# Substitutions in a nanobody against an Evtepia DUF6514 protein

The target is a DUF6514 family protein from Evtepia sp., possibly a single domain of it: MRKLLLGEADLTEWAGDPLTCRYQLLVRTTPPPVCCESYGISVEIVQTGEREEVWDLTVRPDRIQELAEQLIGGGVTPCSLRDIVEDWL

The starting binder is this nanobody (VHH), numbered sequentially along the chain: EVQLVESGGGTVQPGGSLRLSCEVSGTSVEYAALGWDRQAPGKQRELVATIFIIGRTKYADSVKGRFAISRDKDKNTVYLEMNNLKPEDTAVYYCDVEYWDEDSGSSRRSWGQGTQVTVSS

Predicted complex (target, then binder):
């Protein structure tokens, strides 16, 4: 099981305080008989520690990379992550 | 064990250019977030540039448009191209990596020993 830093997005709150979202790739192996890597995504707000994780979204590296680029580019927060991912599936 | 070795520092005139290199061992530059920090005398260390695993880059406002970070997977090396250098860029530049440490089961961050960049007229 691995968690790899994919990227960050800087957000501005309504009050002007900066927020940074950190995005990690969640990697673990699927159980037999497939025995391949499965990929998920987590988002954490550095300043507050708010965090959300969704494991096992795809076994395809190209698909998870496309999702990560969309999430980071959109500045997706922990509270929105699960809904956005569910629409993506 | 992850090790980082910086090189390419030196003294240049204002407006000059330098290319810093950081050789990485113990992890792959494709599976780690890599960056450069700098620390000027009497100043706090500041983040200069980062290249993330997916290839996105992030720069400090003070260097945007002048510096470019890149990586080379074949050489397991990260670079910082510094152009239009100014006296305020004078600092020790440190390569950094954030990677997954399988032994501890956690993310870890490591820095090199640094390379001096001096911009003087």
């Amino acid at each position: 099981m691995r968690k790899l830093l994919l990227g960050e997005a800087d957000l501005t709150e309504w009050a002007g305080d900066p927020l940074t979202c950190r995005y990690q790739l969640l990697v673990r192996t699927t159980p037999p008989p497939v025995c391949c890597e499965s990929y998920g995504i987590s988002v954490e707000i550095v300043q507050t520690g708010e965090r959300e994780e969704v494991w096992d979204l795809t076994v395809r590296p190209d698909r998870i990379q496309e999702l990560a680029e969309q999430l980071i580019g959109g500045g997706v927060t922990p509270c929105s992550l699960r809904d956005i991912v569910e629409d993506w599936l | 064990e992850v090790q980082l070795v910086e090189s390419g520092g030196g003294t240049v005139q204002p407006g000059g250019s330098l290319r810093l290199s950081c050789e990485v061992s113990g992890t792959s530059v494709e599976y780690a977030a890599l960056g450069w920090d700098r620390q000027a005398p009497g100043k706090q260390r500041e983040l200069v540039a980062t290249i993330f695993i997916i290839g996105r880059t992030k720069y400090a406002d003070s260097v945007k448009g002048r510096f470019a970070i890149s990586r080379d997977k074949d050489k397991n090396t990260v670079y910082l191209e510094m152009n239009n250098l100014k006296p305020e860029d004078t600092a020790v530049y440190y390569c950094d990596v954030e990677y997954w440490d399988e032994d501890s089961g956690s993310s870890r961050r490591s820095w090199g020993q640094g390379t001096q960049v001096t911009v003087s007229s």

All structures and outcomes here are computed predictions, and none has been measured at the bench.

## 1. R56Y

Binder R56, in CDR2, lies against I72 on a target helix. With tyrosine in its place, the mutant scores below the baseline, which for now is the starting design.

The model cannot place this mutant on the target with confidence, so there are no new contacts to read. Arginine offers a flexible, greasy stem and a positive tip near the target's acidic E69, and a rigid, neutral ring may be a poor replacement for both.

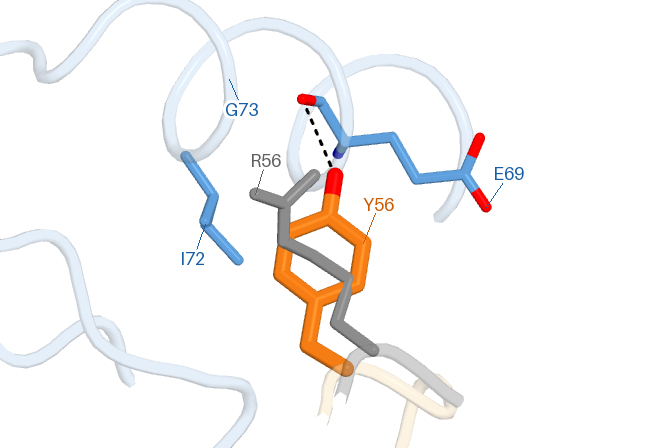
R56Y beside target E69, I72 and G73, with the old side chain in gray, the new one in orange and target residues in blue. Here and below, any dashes link polar atoms that lie close in one sampled model; a bond that most other predictions lack is treated as absent in the text.

## 2. F52W

Binder F52, also in CDR2, rests along the target strand at L5, L6, G7 and E8. Enlarging it to tryptophan is predicted to weaken binding.

No reliable pose emerges. Target G7 has no side chain, which probably lets a flat ring lie close to the backbone, and the wider indole may overhang that space.

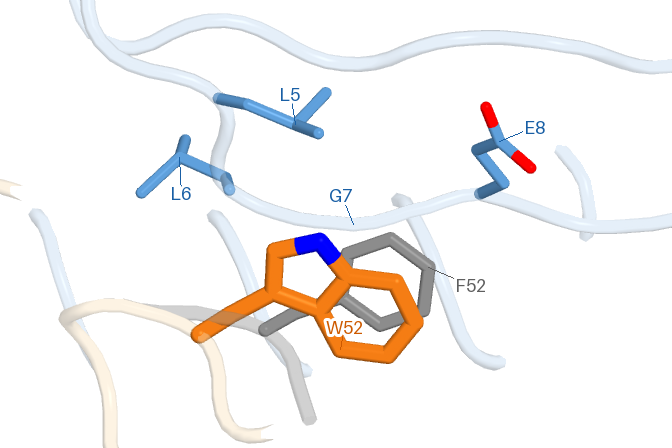
F52W with target L5, L6, G7 and E8.

## 3. W100Y

In CDR3, binder W100 covers target M1, R2 and K3 and hydrogen bonds to the M1 backbone. The tyrosine mutant is a poorer predicted binder.

Its placement is uncertain. Tyrosine has a smaller face and carries its hydrogen bond donor in a different position, so it may be unable to cover the target's N-terminus and reach the backbone at once.

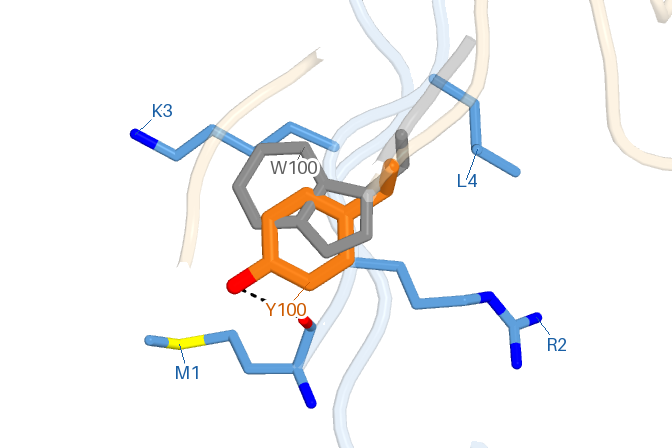
W100Y with target M1, R2, K3 and L4.

## 4. F52L/I54V

Both CDR2 substitutions shrink a hydrophobic side chain. Binder F52 follows the target strand from L5 to E8, while I54 bridges strand residue L6 and helix residues E69 and I72. Together they give a predicted loss.

The complex is no longer confidently modelled. Less buried nonpolar surface is a plausible cause, but the pair does not tell us which position matters more.

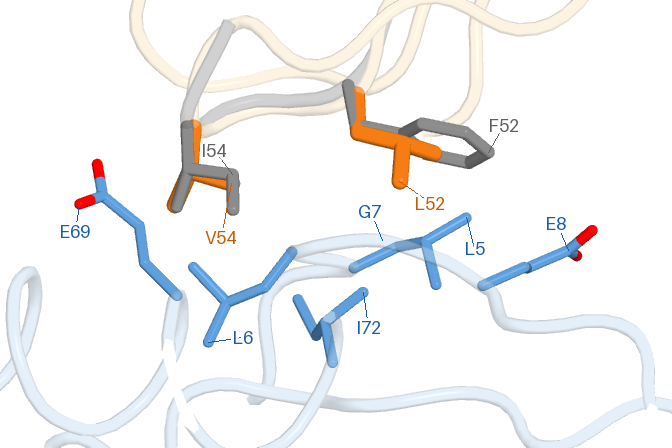
F52L/I54V laid onto the baseline pose, with target L5, L6, G7, E8, E69 and I72.

## 5. I53T/K58F

In CDR2, binder I53 touches target L4, L5 and L6, and K58 forms salt bridges with target E8 and D10. This double mutant scores below the baseline.

It has no dependable docked arrangement. Threonine adds polarity beside the leucines, while phenylalanine removes the charge that pairs with the acids. This mutant alone cannot separate those effects.

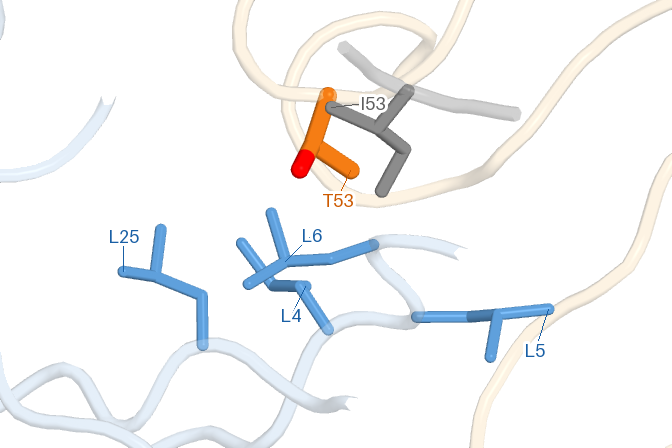
The I53T substitution with target L4, L5, L6 and L25.

## 6. I54Q/S106R

Binder I54 sits against target L6, E69 and I72, whereas S106 in CDR3 makes no consistent contact. The combination is predicted to weaken binding.

The model does not settle on a pose. A polar amide may be unwelcome between leucine and isoleucine, although the added arginine could also contribute.

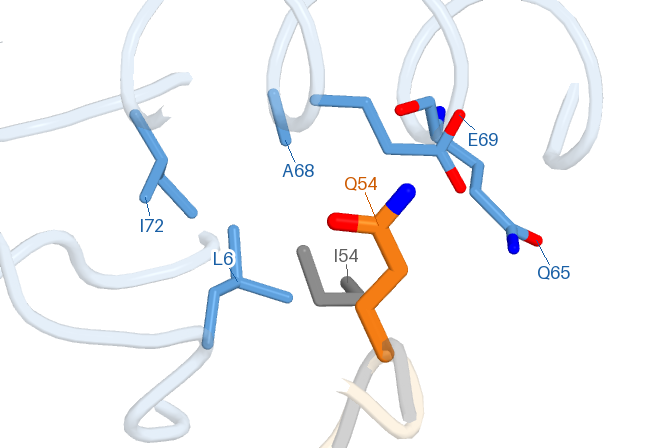
I54Q laid onto the baseline pose, with target L6, Q65, A68, E69 and I72.

## 7. F52A

Here the binder ring lying over target L5 through E8 is cut back to a methyl group. The result is a predicted loss.

No trustworthy interface remains to inspect. Alanine presumably leaves that stretch of strand uncovered. Since tryptophan also scores below phenylalanine, the site seems to want a ring of about the original size.

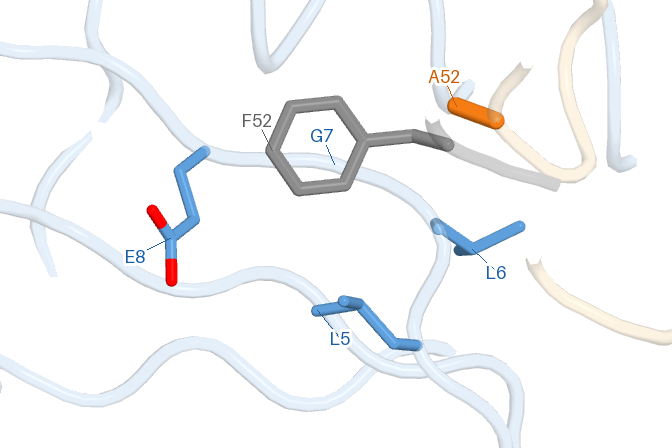
F52A with target L5, L6, G7 and E8.

## 8. A33I

Binder A33, in CDR1, touches target L5. Isoleucine here makes a poorer predicted binder.

The pose becomes uncertain. Isoleucine is a chemically reasonable partner for leucine, so the likelier issue is room: if alanine already reaches L5, extra bulk could push the two surfaces apart.

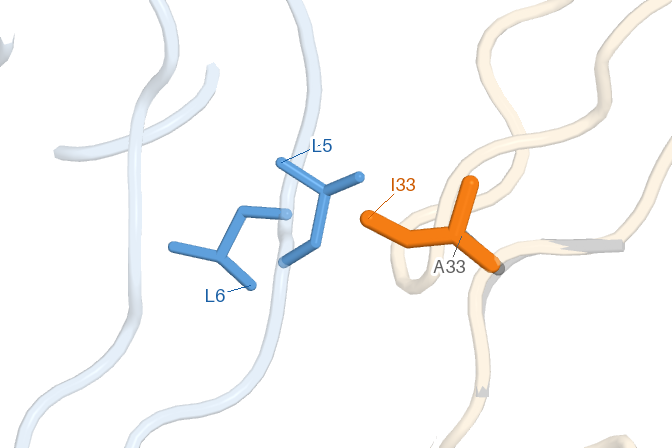
A33I laid onto the baseline pose, with target L5 and L6.

## 9. S107G

Binder S107, in CDR3, only grazes target K3 and Q24. The glycine mutant scores below the baseline.

It lacks a convincing pose, which such faint contacts do not explain. Glycine might loosen the loop that presents W100, but that is a guess.

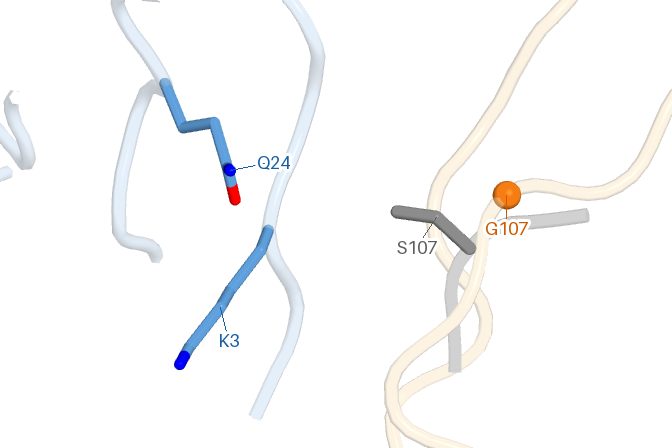
S107G with target K3 and Q24.

## 10. I53T

This time the binder isoleucine against target L4, L5 and L6 becomes threonine with no accompanying substitution. The mutant scores about level with the baseline and is not carried forward.

T53 gives up the nonpolar contacts and hydrogen bonds to the L5 backbone, apparently an even trade. That also points to K58F as the likely cause of the loss in mutant 5, and so to the value of the salt bridges with target E8 and D10.

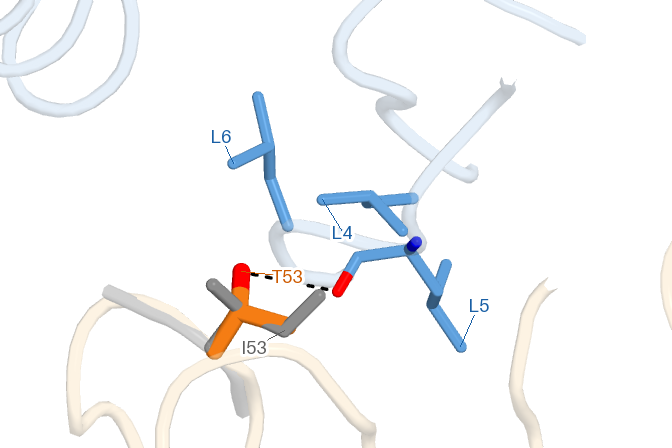
I53T with target L4, L5 and L6.

## 11. A33V

Binder A33, next to target L5, now takes valine, one carbon smaller than isoleucine. This substitution is predicted to weaken binding.

Again the model finds no secure placement. Both replacements tried here branch at the beta carbon, which suggests there is little space for bulk close to the binder's backbone.

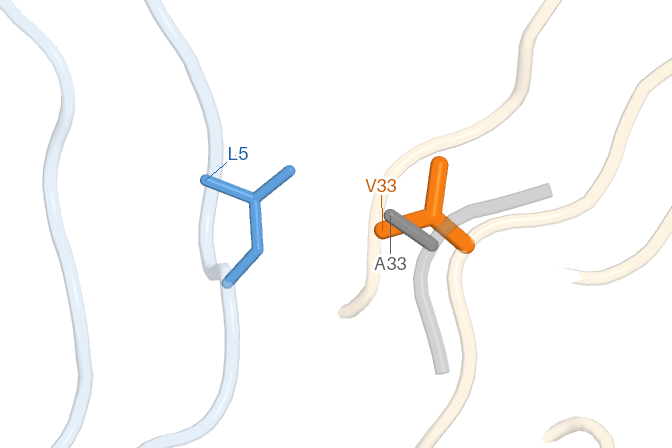
A33V with target L5.

## 12. F52Y/I53R

These neighboring binder residues share the target strand, F52 covering L5 through E8 and I53 covering L4 through L6. The double mutant is a poorer predicted binder.

Its docking is unresolved. A long, charged arginine among leucines looks more disruptive than a hydroxyl added to a ring, but this pair cannot establish that.

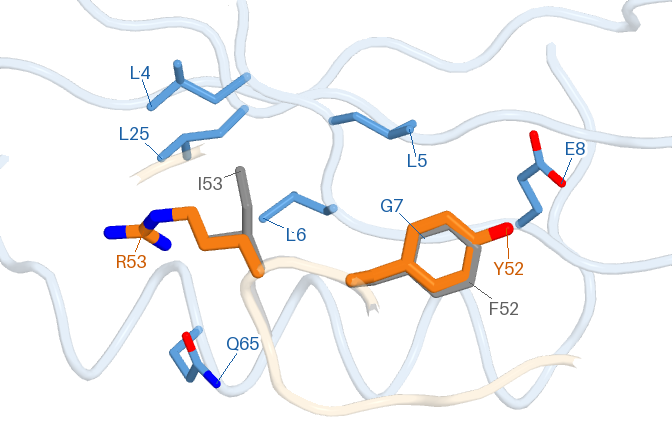
F52Y/I53R with target L4, L5, L6, G7, E8, L25 and Q65.

## 13. I54R

Binder I54 touches both nonpolar target residues, L6 and I72, and the acidic E69. Swapping it for arginine gives a predicted loss.

There is no confident pose in which to look for a salt bridge with E69. The position probably faces mostly nonpolar surface, where burying a charge costs more than a nearby acid can repay.

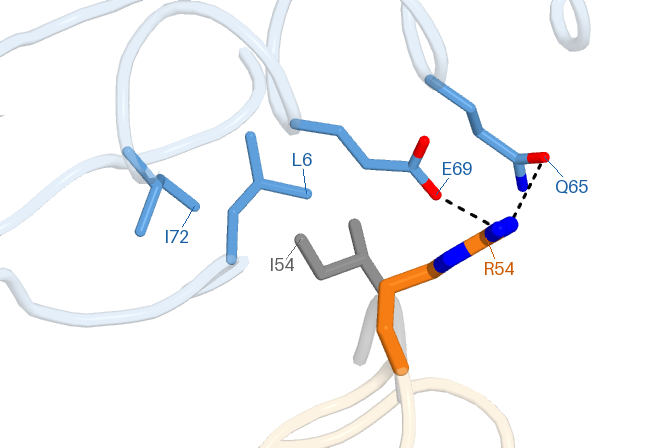
I54R with target L6, Q65, E69 and I72.

## 14. E98W

Binder E98, in CDR3, touches target L5 and forms a salt bridge with target R22. Tryptophan leaves predicted binding essentially unchanged, so the baseline keeps glutamate.

W98 lies against both L5 and R22. An indole can sit well beside leucine and arginine, and that contact seems to make up for the missing charge pair.

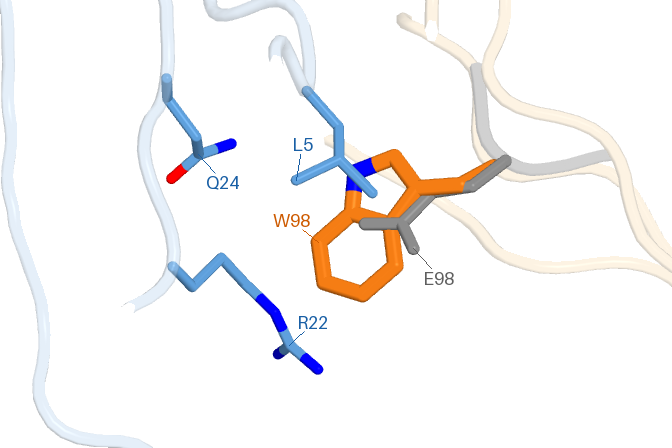
E98W with target L5, R22 and Q24.

## 15. I54K

Lysine, slimmer than arginine, now replaces the binder isoleucine that meets target L6, E69 and I72. The mutant scores below the baseline.

The model cannot dock it reliably. With arginine and lysine each giving a loss alone, and glutamine appearing in a losing pair, position 54 seems to prefer a hydrophobic side chain despite the acids on the target helix.

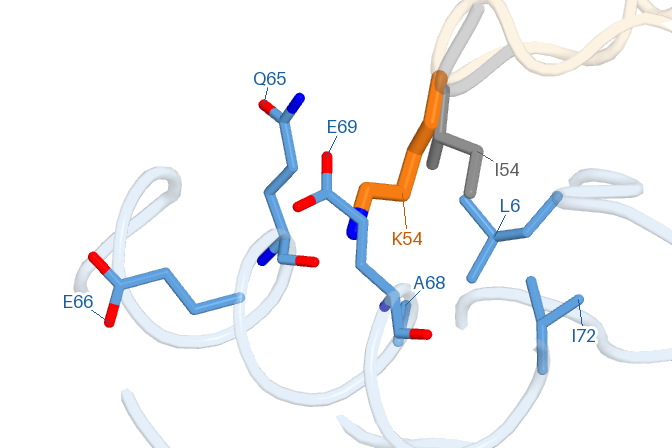
I54K laid onto the baseline pose, with target L6, Q65, E66, A68, E69 and I72.

## 16. I53V

Binder I53, against target L4, L5 and L6, is shortened by one carbon. The substitution is predicted to strengthen binding, and this mutant becomes the baseline.

V53 keeps contact with L5 and L6, and its backbone now hydrogen bonds to the backbone of L5. Nearby, binder I54 loses its contact with target I72. The shorter side chain may let CDR2 settle closer to the strand. Threonine has a similar shape but only breaks even, so staying nonpolar probably matters too.

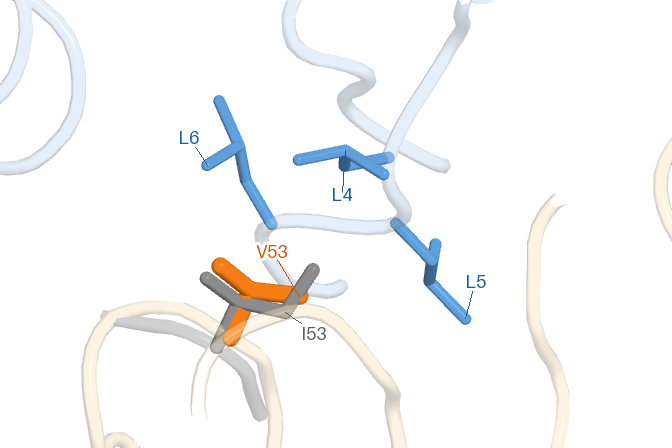
I53V with target L4, L5 and L6.

## 17. F52Y

On the baseline carrying V53, a hydroxyl is added to the binder ring that covers target L5 through E8. There is neither a clear predicted gain nor a loss, and F52 stays.

Y52 keeps those contacts and adds a hydrogen bond to E8. In this model binder I54 also picks up contact with target E69, and binder E98 with target L5. An exposed hydrogen bond competes with water, which may be why it brings no benefit. Tyrosine being tolerated makes I53R the likelier culprit in mutant 12, though the baselines differ.

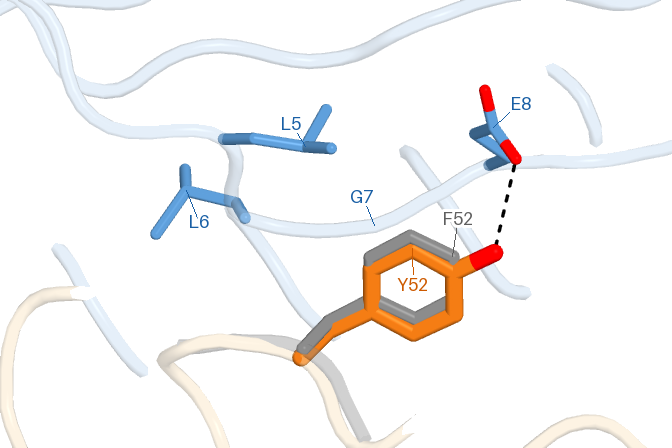
F52Y with target L5, L6, G7 and E8.

## 18. Y31D/E102D

Binder Y31, in CDR1, leans on target L4, while E102 in CDR3 has no stable contact with the target. The double mutant is a better predicted binder, and both substitutions join V53 in the baseline.

D31 only brushes L4, D102 still makes no steady contact, and binder I54 gains contact with target E69. These contacts do not really explain the gain. Loop shape or the added negative charge could be involved, and neither substitution can be credited alone.

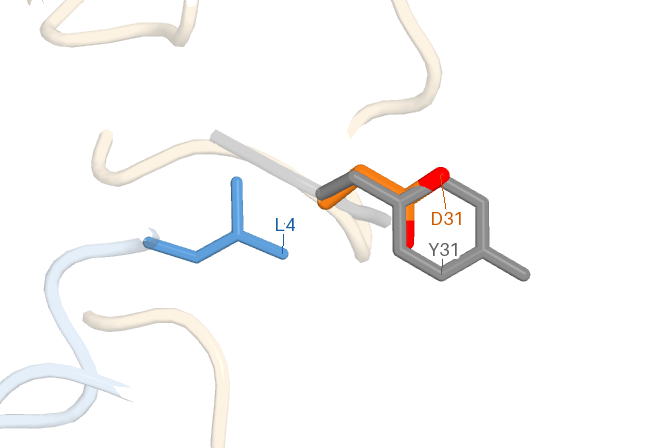
The Y31D substitution with target L4.

## 19. I54F

Binder I54, between target L6 and helix residues E69 and I72, is replaced with phenylalanine. This mutant scores far above the baseline and is kept.

F54 still touches L6 but trades E69 and I72 for target L25, I64, Q65 and A68. Binder V53 also regains contact with target L4. The ring appears to reach into a largely hydrophobic pocket between the strands and the helix that isoleucine does not fill. Such a pocket would also account for the predicted losses with arginine and lysine, and fits those of the pairs containing valine or glutamine.

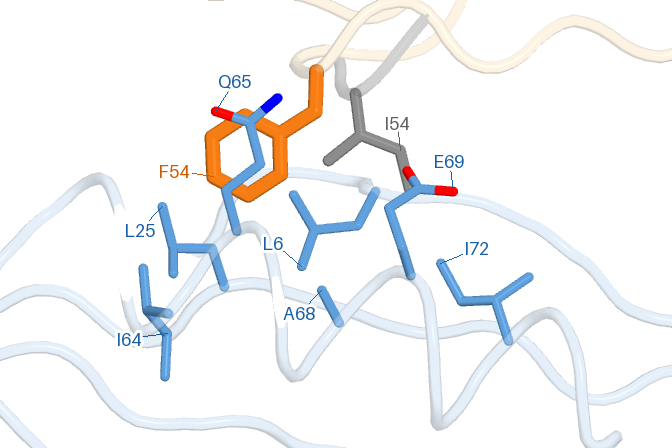
I54F with target L6, L25, I64, Q65, A68, E69 and I72.

## The best design and what this target favors

The best design carries Y31D/I53V/I54F/E102D. It has a confidently modelled interface and is a far better predicted binder than the starting nanobody.

Its sequence is: EVQLVESGGGTVQPGGSLRLSCEVSGTSVEDAALGWDRQAPGKQRELVATIFVFGRTKYADSVKGRFAISRDKDKNTVYLEMNNLKPEDTAVYYCDVEYWDDDSGSSRRSWGQGTQVTVSS

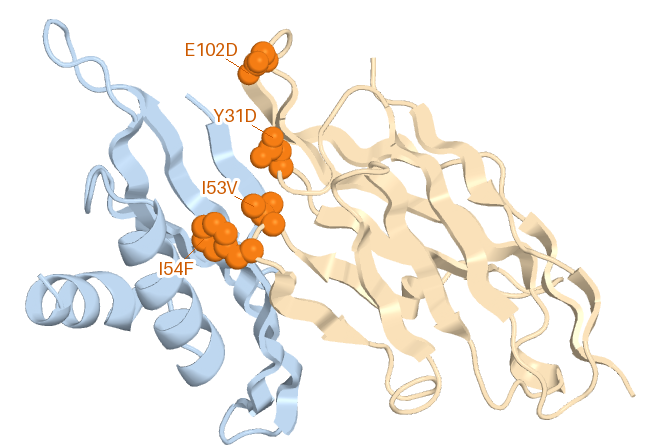
The final complex, with the target in pale blue, the binder in pale orange and side chains that differ from the start as orange spheres.

The predictions favor an interface built around CDR2. Binder position 54 does best with phenylalanine, reaching the pocket lined by target L6, L25, I64, Q65 and A68. Position 53 prefers a compact, nonpolar valine, with its backbone hydrogen bonded to target L5. Position 52 wants phenylalanine or tyrosine lying along target L5 through E8, and A33 should stay small beside L5.

Around that core, the models favor keeping binder R56, which in the final design touches target I72 and forms a salt bridge with E69, and binder K58, paired with target E8 and D10. W100 covers the target's N-terminus and bonds to its backbone. Position 98 accepts either glutamate or tryptophan against target R22. The aspartates at 31 and 102 are supported only as a pair.

The predictions argue against positive charge at binder position 54 and probably 53, tryptophan or alanine at 52, branched side chains at 33, tyrosine at 56 or 100, and glycine at 107. Giving up the charge at 58 also looks costly, though that is inferred from a double mutant.